The target was a metal-dependent transcriptional regulator.

Target sequence: MDTLLTKRERDCLIAIGDNSAEFPIRLVDLSRIMHIKPPSAIEILKKLEKYNFVARKDGMVVLTADGMEEYHKLLTSHRLFETLFVRMGIDEEKACEEVSSFDFMMEEKTVMDIMAGMGMPKVCPHGKPISDENMH

Starting nanobody (VHH), numbered sequentially along the chain: QVQLQESGGGLVQAGGSLRLSCVASGRTSSMKSFVWFRQAPGKERKFVAAIKDENTNYAESVKGRFTISRDNAKNTVHLQMNSLKPEDTAVYYCHSRSGWGSPEYWGKGTQVTVSS

The two are predicted to dock like this:
């Protein structure tokens, strides 16, 4: 099921996923890494909790199973469209900026259909896997 | 591609100072944010300081003693560490990215050892 995220919610979800792989991240550290004020971080986290993407306990933040799935969908979407934009001649830096503004709005089926139409590319312009399907 | 290289670590007496540098090379114009982390033996990696544009943030344990700064022309980030304590002993890692969803880059780390 696709959830309507805002840009700020998308950024926060990715930040949590990137920074909590080995240990839960402290809310205050998350806000500092993201350069947003703690009340803004709390507002975003309440929305992500409502979606069941994150859980909070004792000032720590983690992804739920649904949150981890959404995180991977976001990374796949971002890397796919970045690859498309670069193939079309758009500079890598501009592609990253432009794609980050809409990648969270894409339905998974649409992303997968586009991936198939592009010949199932495996690696983005930065050398990272486009999909985590190789991990399951 | 981007490579990060830390330097400036070493052995210092408590109360002393060190200045760490992190030089980004390659396609550095897209590097918007730099973060210093540190990891003591057997401990989790911890946030130390972050800079994005002119906005800085510090862990409470280092606020007032450490200063993060950036040379925008050279994509170099510095961590000035004053009034060092044995508790500051760790490997310090530089981290950078252009935005969330973009690739992140890590340096190999530089050892800081503070003796009493």
């Amino acid at each position: 099921m696709d959830t309507l995220l805002t840009k700020r919610e998308r950024d926060c979800l990715i930040a949590i996923g990137d920074n909590s792989a080995e240990f839960p991240i402290r809310l205050v550290d998350l806000s500092r890494i993201m350069h947003i004020k703690p009340p803004s971080a709390i507002e975003i986290l309440k929305k992500l909790e409502k979606y069941n993407f994150v859980a909070r306990k004792d000032g720590m933040v983690v992804l739920t199973a649904d949150g981890m799935e959404e995180y991977h969908k976001l990374l796949t979407s971002h890397r796919l469209f970045e690859t498309l934009f670069v193939r079309m001649g758009i500079d890598e830096e501009k592609a990253c900026e432009e794609v980050s503004s809409f990648d969270f709005m894409m339905e998974e089926k649409t992303v997968m259909d586009i991936m198939a139409g592009m010949g199932m590319p495996k690696v983005c312009p930065h050398g990272k896997p486009i999909s985590d399907e190789n991990m399951h | 591609q981007v490579q990060l290289q830390e330097s400036g670590g070493g052995l210092v007496q408590a109360g002393g100072s060190l200045r760490l540098s992190c030089v980004a090379s390659g396609r550095t114009s897209s590097m918007k944010s730099f973060v210093w982390f540190r990891q003591a033996p057997g401990k989790e990696r911890k946030f130390v300081a972050a800079i994005k544009d002119e906005n800085t943030n510090y862990a409470e344990s280092v606020k007032g003693r450490f200063t993060i700064s950036r040379d925008n022309a050279k994509n170099t980030v510095h961590l000035q560490m004053n009034s060092l304590k044995p508790e500051d002993t760790a490997v310090y890692y530089c981290h950078s990215r252009s935005g969330w969803g973009s690739p992140e880059y890590w340096g190999k780390g530089t050892q800081v050892t503070v003796s009493s």

Every structure and outcome below was predicted by computation, and none was tested in an experiment.

The first design carried W100R in the binder's CDR3. W100 had rested against target D11, I14, A15, I33 and M34, with a hydrogen bond from its backbone to target R10. The predicted verdict on binding was far worse, and the starting design remained the incumbent. The variant could not be placed on the target with confidence. A flexible, charged arginine was probably a poor substitute for a broad aromatic ring on this largely nonpolar patch.

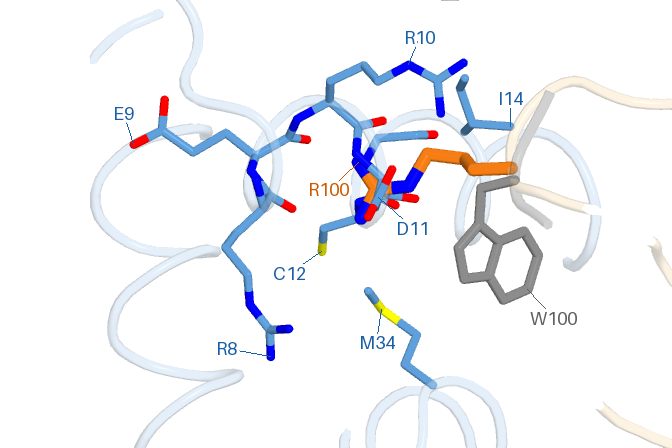
W100R overlaid on the earlier pose near target R10, D11, I14 and M34, with the old side chain gray, the new one orange and target residues blue. In every panel, a dashed line is a polar contact in that particular model; the description keeps to bonds found in a majority of the models.

In CDR2, N55L replaced an asparagine that had only grazed target H35. The mutation rendered the nanobody a much weaker binder in the prediction and was dropped. No reliable pose emerged. So faint a contact did not explain the loss, although asparagine may have supported a turn that leucine suited less well.

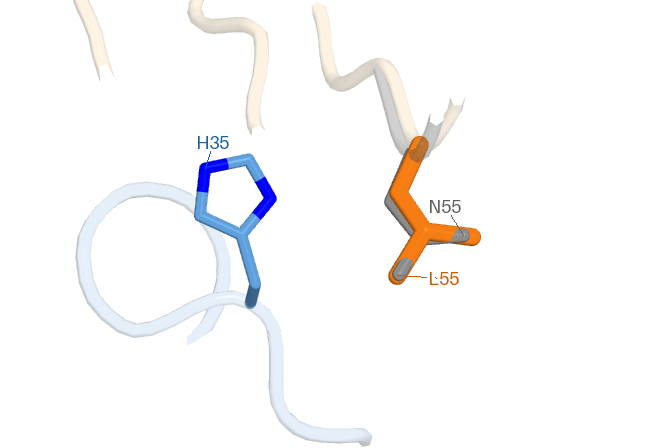
N55L superimposed on the earlier pose, beside target H35.

K52Y changed a CDR2 lysine that had lain directly against target H35. Here the mutation lowered predicted binding, and the incumbent stayed. The variant's placement was uncertain, but a rigid ring may have fitted poorly where the slender lysine had been able to bend.

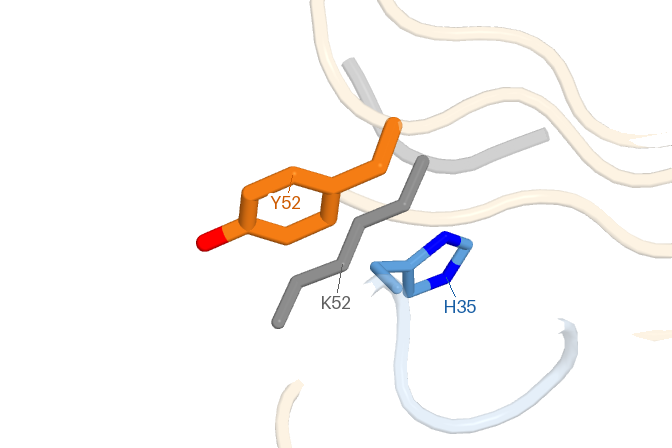
K52Y shown with target H35.

Y105E altered a CDR3 tyrosine with no consistent target contact. For this variant, predicted affinity fell far below the incumbent's. There was no dependable pose, and no lost contact accounted for the result. The tyrosine may have supported the loop, or added negative charge may have been unwelcome near an acidic site.

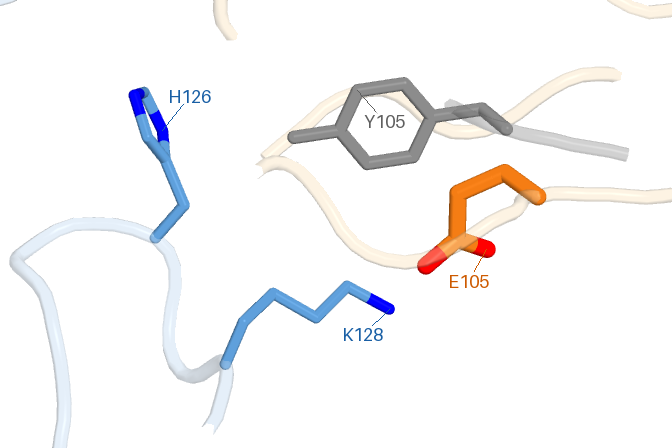
Y105E laid over the earlier pose, with target H126 and K128.

R97N and P103E were made together in CDR3, where R97 had formed a salt bridge with target D18 and P103 had leaned on target H126. The direction of predicted binding was steeply downward, and neither mutation was kept. The complex was left ill defined. Losing the charge pair, loosening the loop and adding an acid were all plausible causes, which this design could not separate.

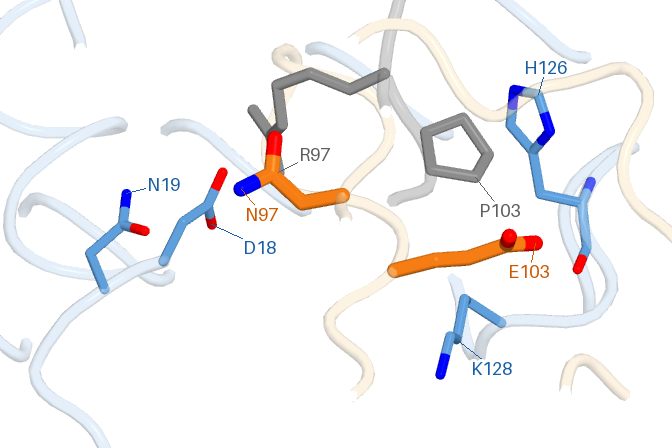
R97N and P103E with target D18, N19, H126 and K128.

G101S gave a side chain to a CDR3 glycine that had brushed target R10, I14, L75 and H78. The computed verdict was that binding worsened greatly. No convincing pose was found. Since even serine was costly, the position probably either lacked room or required backbone angles that glycine adopts most easily.

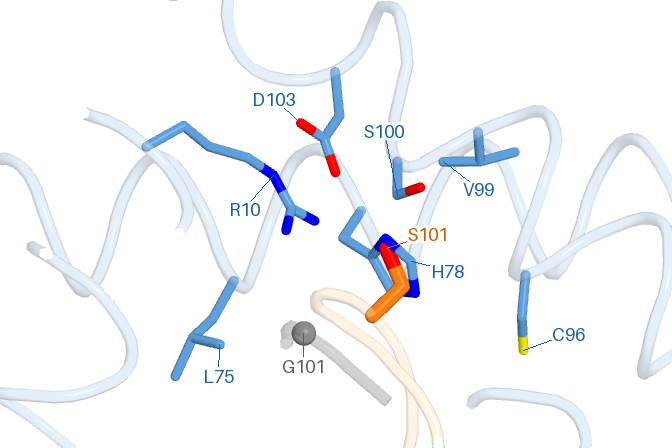
G101S on the earlier pose, among target R10, L75, H78, C96 and S100.

The next design paired R27Y with I51K. In CDR1, R27 had made salt bridges with target D91 and E92, while I51 in CDR2 had scarcely reached target H35. The pair left the nanobody predicted to bind far less strongly than the incumbent. Its position on the target was unresolved. Tyrosine could not supply the positive charge, and lysine may have disturbed the nanobody's own nonpolar packing, so either could have been responsible.

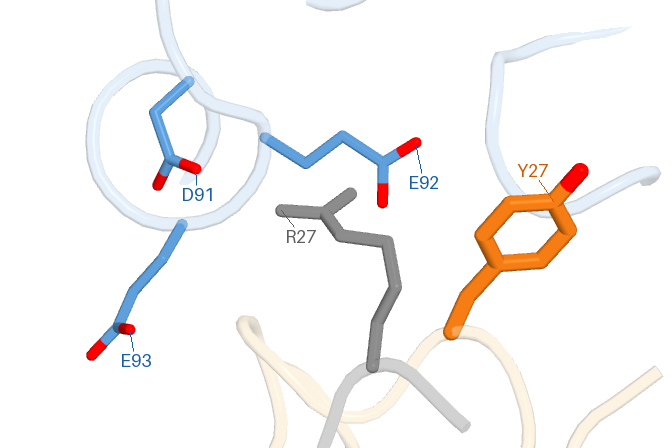
R27Y beside target D91, E92 and E93.

S29I and N57G changed two polar binder residues. S29 had hydrogen-bonded to target E93, and N57 had lain against target R32, hydrogen-bonding to its backbone and to target H35. Here the mutations sharply lowered modelled binding and were discarded. No trustworthy pose remained. Neither isoleucine nor glycine offers side-chain hydrogen bonds, which suggested a cause without showing which loss mattered more.

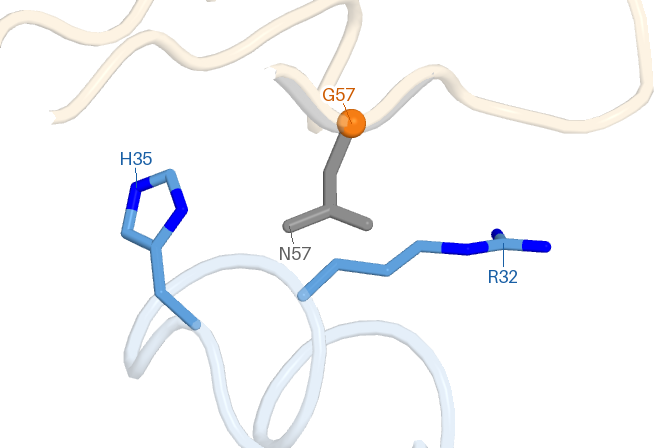
N57G overlaid on the earlier pose, with target R32 and H35.

R27Q and I51Q put glutamine in place of both the binder arginine that had paired with target D91 and E92 and the isoleucine at the fringe of target H35. For this variant, expected affinity fell a long way relative to the incumbent. Its contacts could not be assigned reliably. As with R27Y and I51K, a positive charge at 27 and a nonpolar side chain at 51 disappeared together, suggesting that at least one was important.

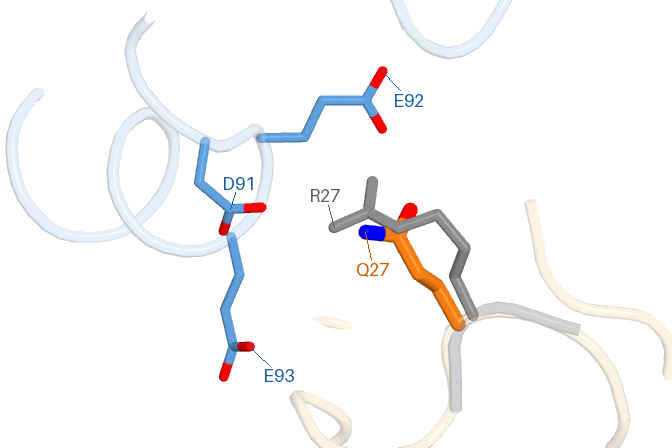
R27Q superimposed on the earlier pose, near target D91, E92 and E93.

R97K exchanged the binder's salt-bridge partner for target D18 for another basic residue. Predicted binding moved strongly downward, so the starting design was still the incumbent. The variant had no well-defined pose. Charge alone was apparently insufficient, and the longer reach of arginine, or the hydrogen-bonding geometry of its flat guanidinium group, may have been needed.

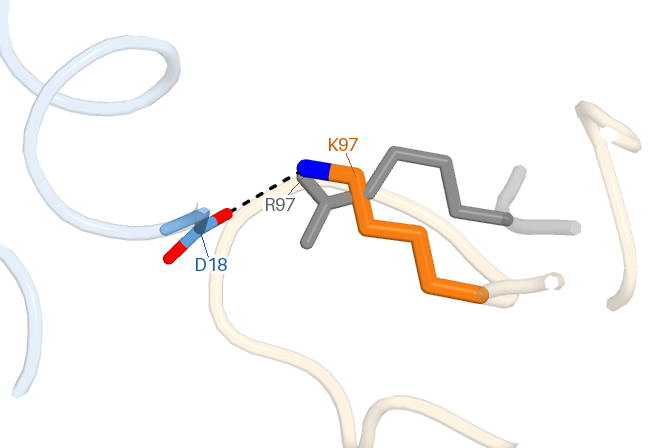
R97K shown with target D18.

S30T in CDR1 was combined with E104S in CDR3. S30 had rested on target E93, and E104 had sat near target D18. The predicted verdict was improved binding, and this design became the incumbent, carrying both mutations forward. T30 touched target E92 as well as E93, while S104 made no lasting contact. Binder K32 also gained packing against target E93, as did binder R97 against target D18. Threonine's extra methyl group may have improved the fit, and removing the glutamate probably relieved repulsion between two acids, but neither mutation was tested alone.

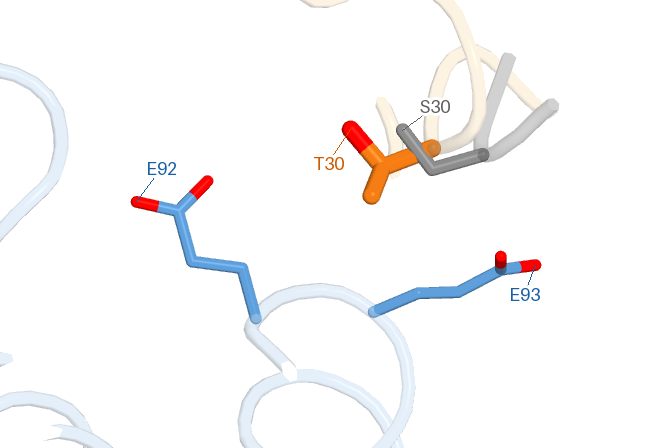
S30T beside target E92 and E93.

On this background, G101K replaced the binder glycine that had lightly touched target R10, I14, L75, H78 and R79. It rendered the nanobody far less potent in predicted binding and was not retained. No credible pose resulted. Taken with G101S, this pointed to a limit on space or backbone shape, since a small neutral side chain and a long charged one both fared badly.

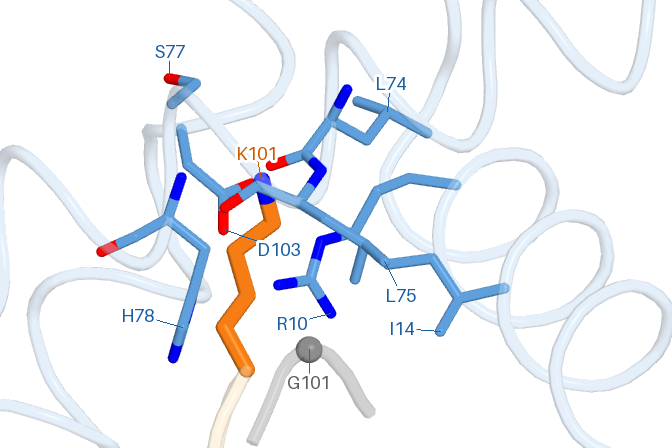
G101K laid over the earlier pose, among target R10, I14, L75 and H78.

R27N was tried with S102D. In the incumbent, R27 had contacted target E92 and formed a salt bridge with it, while S102 in CDR3 had skimmed target H78, E82 and C96. Here the pair greatly lowered computed binding, and the incumbent stood. The arrangement of the complex was uncertain. One mutation removed a positive charge beside a target acid and the other added a negative charge near one, so both may have contributed.

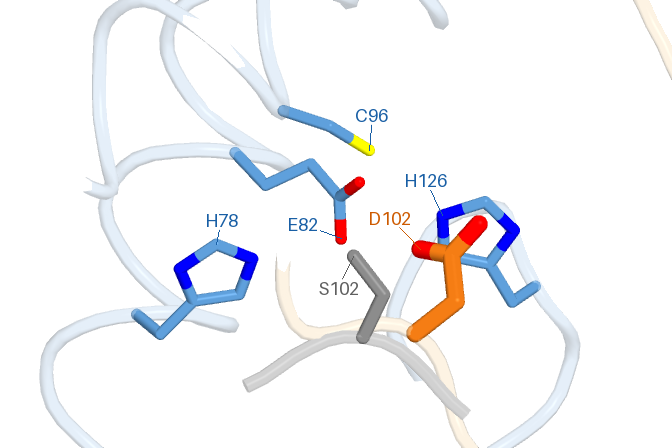
S102D on the earlier pose, with target H78, E82, C96 and H126.

S102G removed the side chain of that same binder serine, at the edge of target H78, E82 and C96. For this variant, predicted affinity rose far above the incumbent's, and it became the new incumbent. G102 itself only grazed target H78 and C96, but the backbone of neighboring G101 gained a hydrogen bond to H78. Binder R97 lost its packing against target D18 while keeping the salt bridge, and binder P103 lost contact with target K128. A second glycine probably let the loop bend into a shape that presented its backbone better, outweighing those losses.

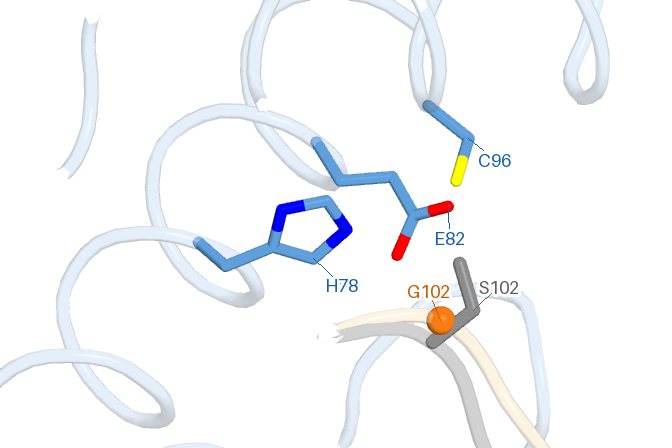
S102G with target H78, E82 and C96.

W100Y and Y105S changed two CDR3 aromatics. W100 had covered target D11, I14, A15, I33 and M34, and Y105 had made glancing contact with target H126. The direction of modelled binding was sharply downward, and neither mutation was kept. The pose shifted, with Y100 lying against target C96 and S100 and making backbone hydrogen bonds to target R10 and H78, while S105 had no stable contact. Binder V35, R45 and N55 gained contacts with target I33, F23 and H35, respectively. However, binder E44 left target F23, and binder G101 lost its bond to target H78. The smaller ring may have failed to hold the nonpolar patch, although Y105S could also have mattered, given the earlier result with Y105E.

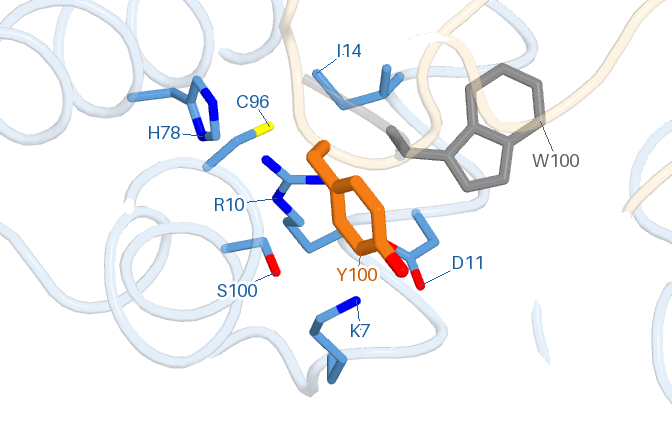
W100Y among target R10, D11, I14, H78, C96 and S100.

Y58D replaced a CDR2 tyrosine whose backbone had hydrogen-bonded to target R32. The verdict was that predicted binding worsened, and the incumbent was retained. D58 kept the same bond, so the contacts did not explain the decline. The ring may have helped to organize the nanobody's own surface.

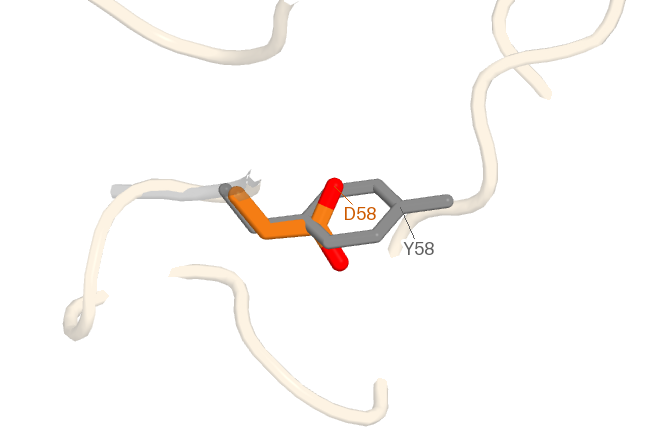
Y58D, with no target residue near enough to be drawn.

K32T was combined with G101V. In CDR1, K32 had lain against target E93 in a salt bridge, and the backbone of binder G101 had bonded to target H78. The mutations rendered the nanobody a far weaker binder in the prediction, and both were dropped. It could not be positioned with confidence. A branched valine probably suited position 101 no better than serine or lysine had, though losing the charge at 32 may have added to the cost.

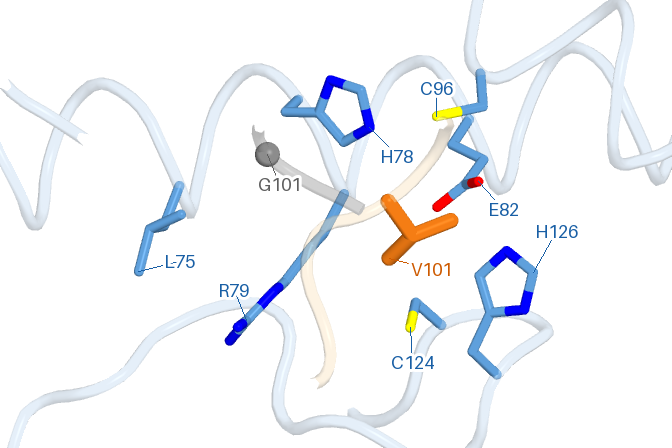
G101V overlaid on the earlier pose, near target L75, H78, R79, E82 and C96.

The best design overall therefore carried S30T, E104S and S102G. It was predicted to bind far better than the starting nanobody, with moderate confidence in the modelled interface.

Final sequence: QVQLQESGGGLVQAGGSLRLSCVASGRTSTMKSFVWFRQAPGKERKFVAAIKDENTNYAESVKGRFTISRDNAKNTVHLQMNSLKPEDTAVYYCHSRSGWGGPSYWGKGTQVTVSS

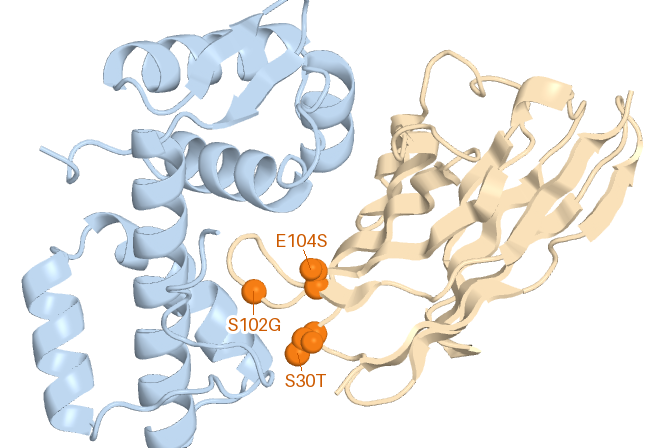
The whole final complex, with the target pale blue, the binder pale orange and side chains that differ from the start as orange spheres.

For this target, the predictions favored a CDR3 with tryptophan at 100, covering the patch around target I14, A15, I33 and M34, and arginine at 97, paired with target D18. They also favored glycines at 101 and 102, with the loop backbone bonding to target H78. In CDR1, the preferred design met target E92 and E93 with basic R27 and K32 and a small T30, while CDR3 had a neutral serine at 104. The evidence for those four positions came only from paired mutations.

In CDR2, the favored design kept lysine at 52 against target H35 and a hydrogen-bonding asparagine at 57 beside target R32 and H35. Its framework placed aromatic F37 and F47 on target I33 and acidic E60 against target R32, although these were never varied.

The predictions argued against adding a side chain at binder position 101, replacing W100, or treating lysine as equivalent to R97. Every design that introduced an acid also fared worse, consistent with the site's many acidic residues, though other causes were possible. Binder N55, Y58 and Y105 were best left in place too, even though their side chains made little contact with the target.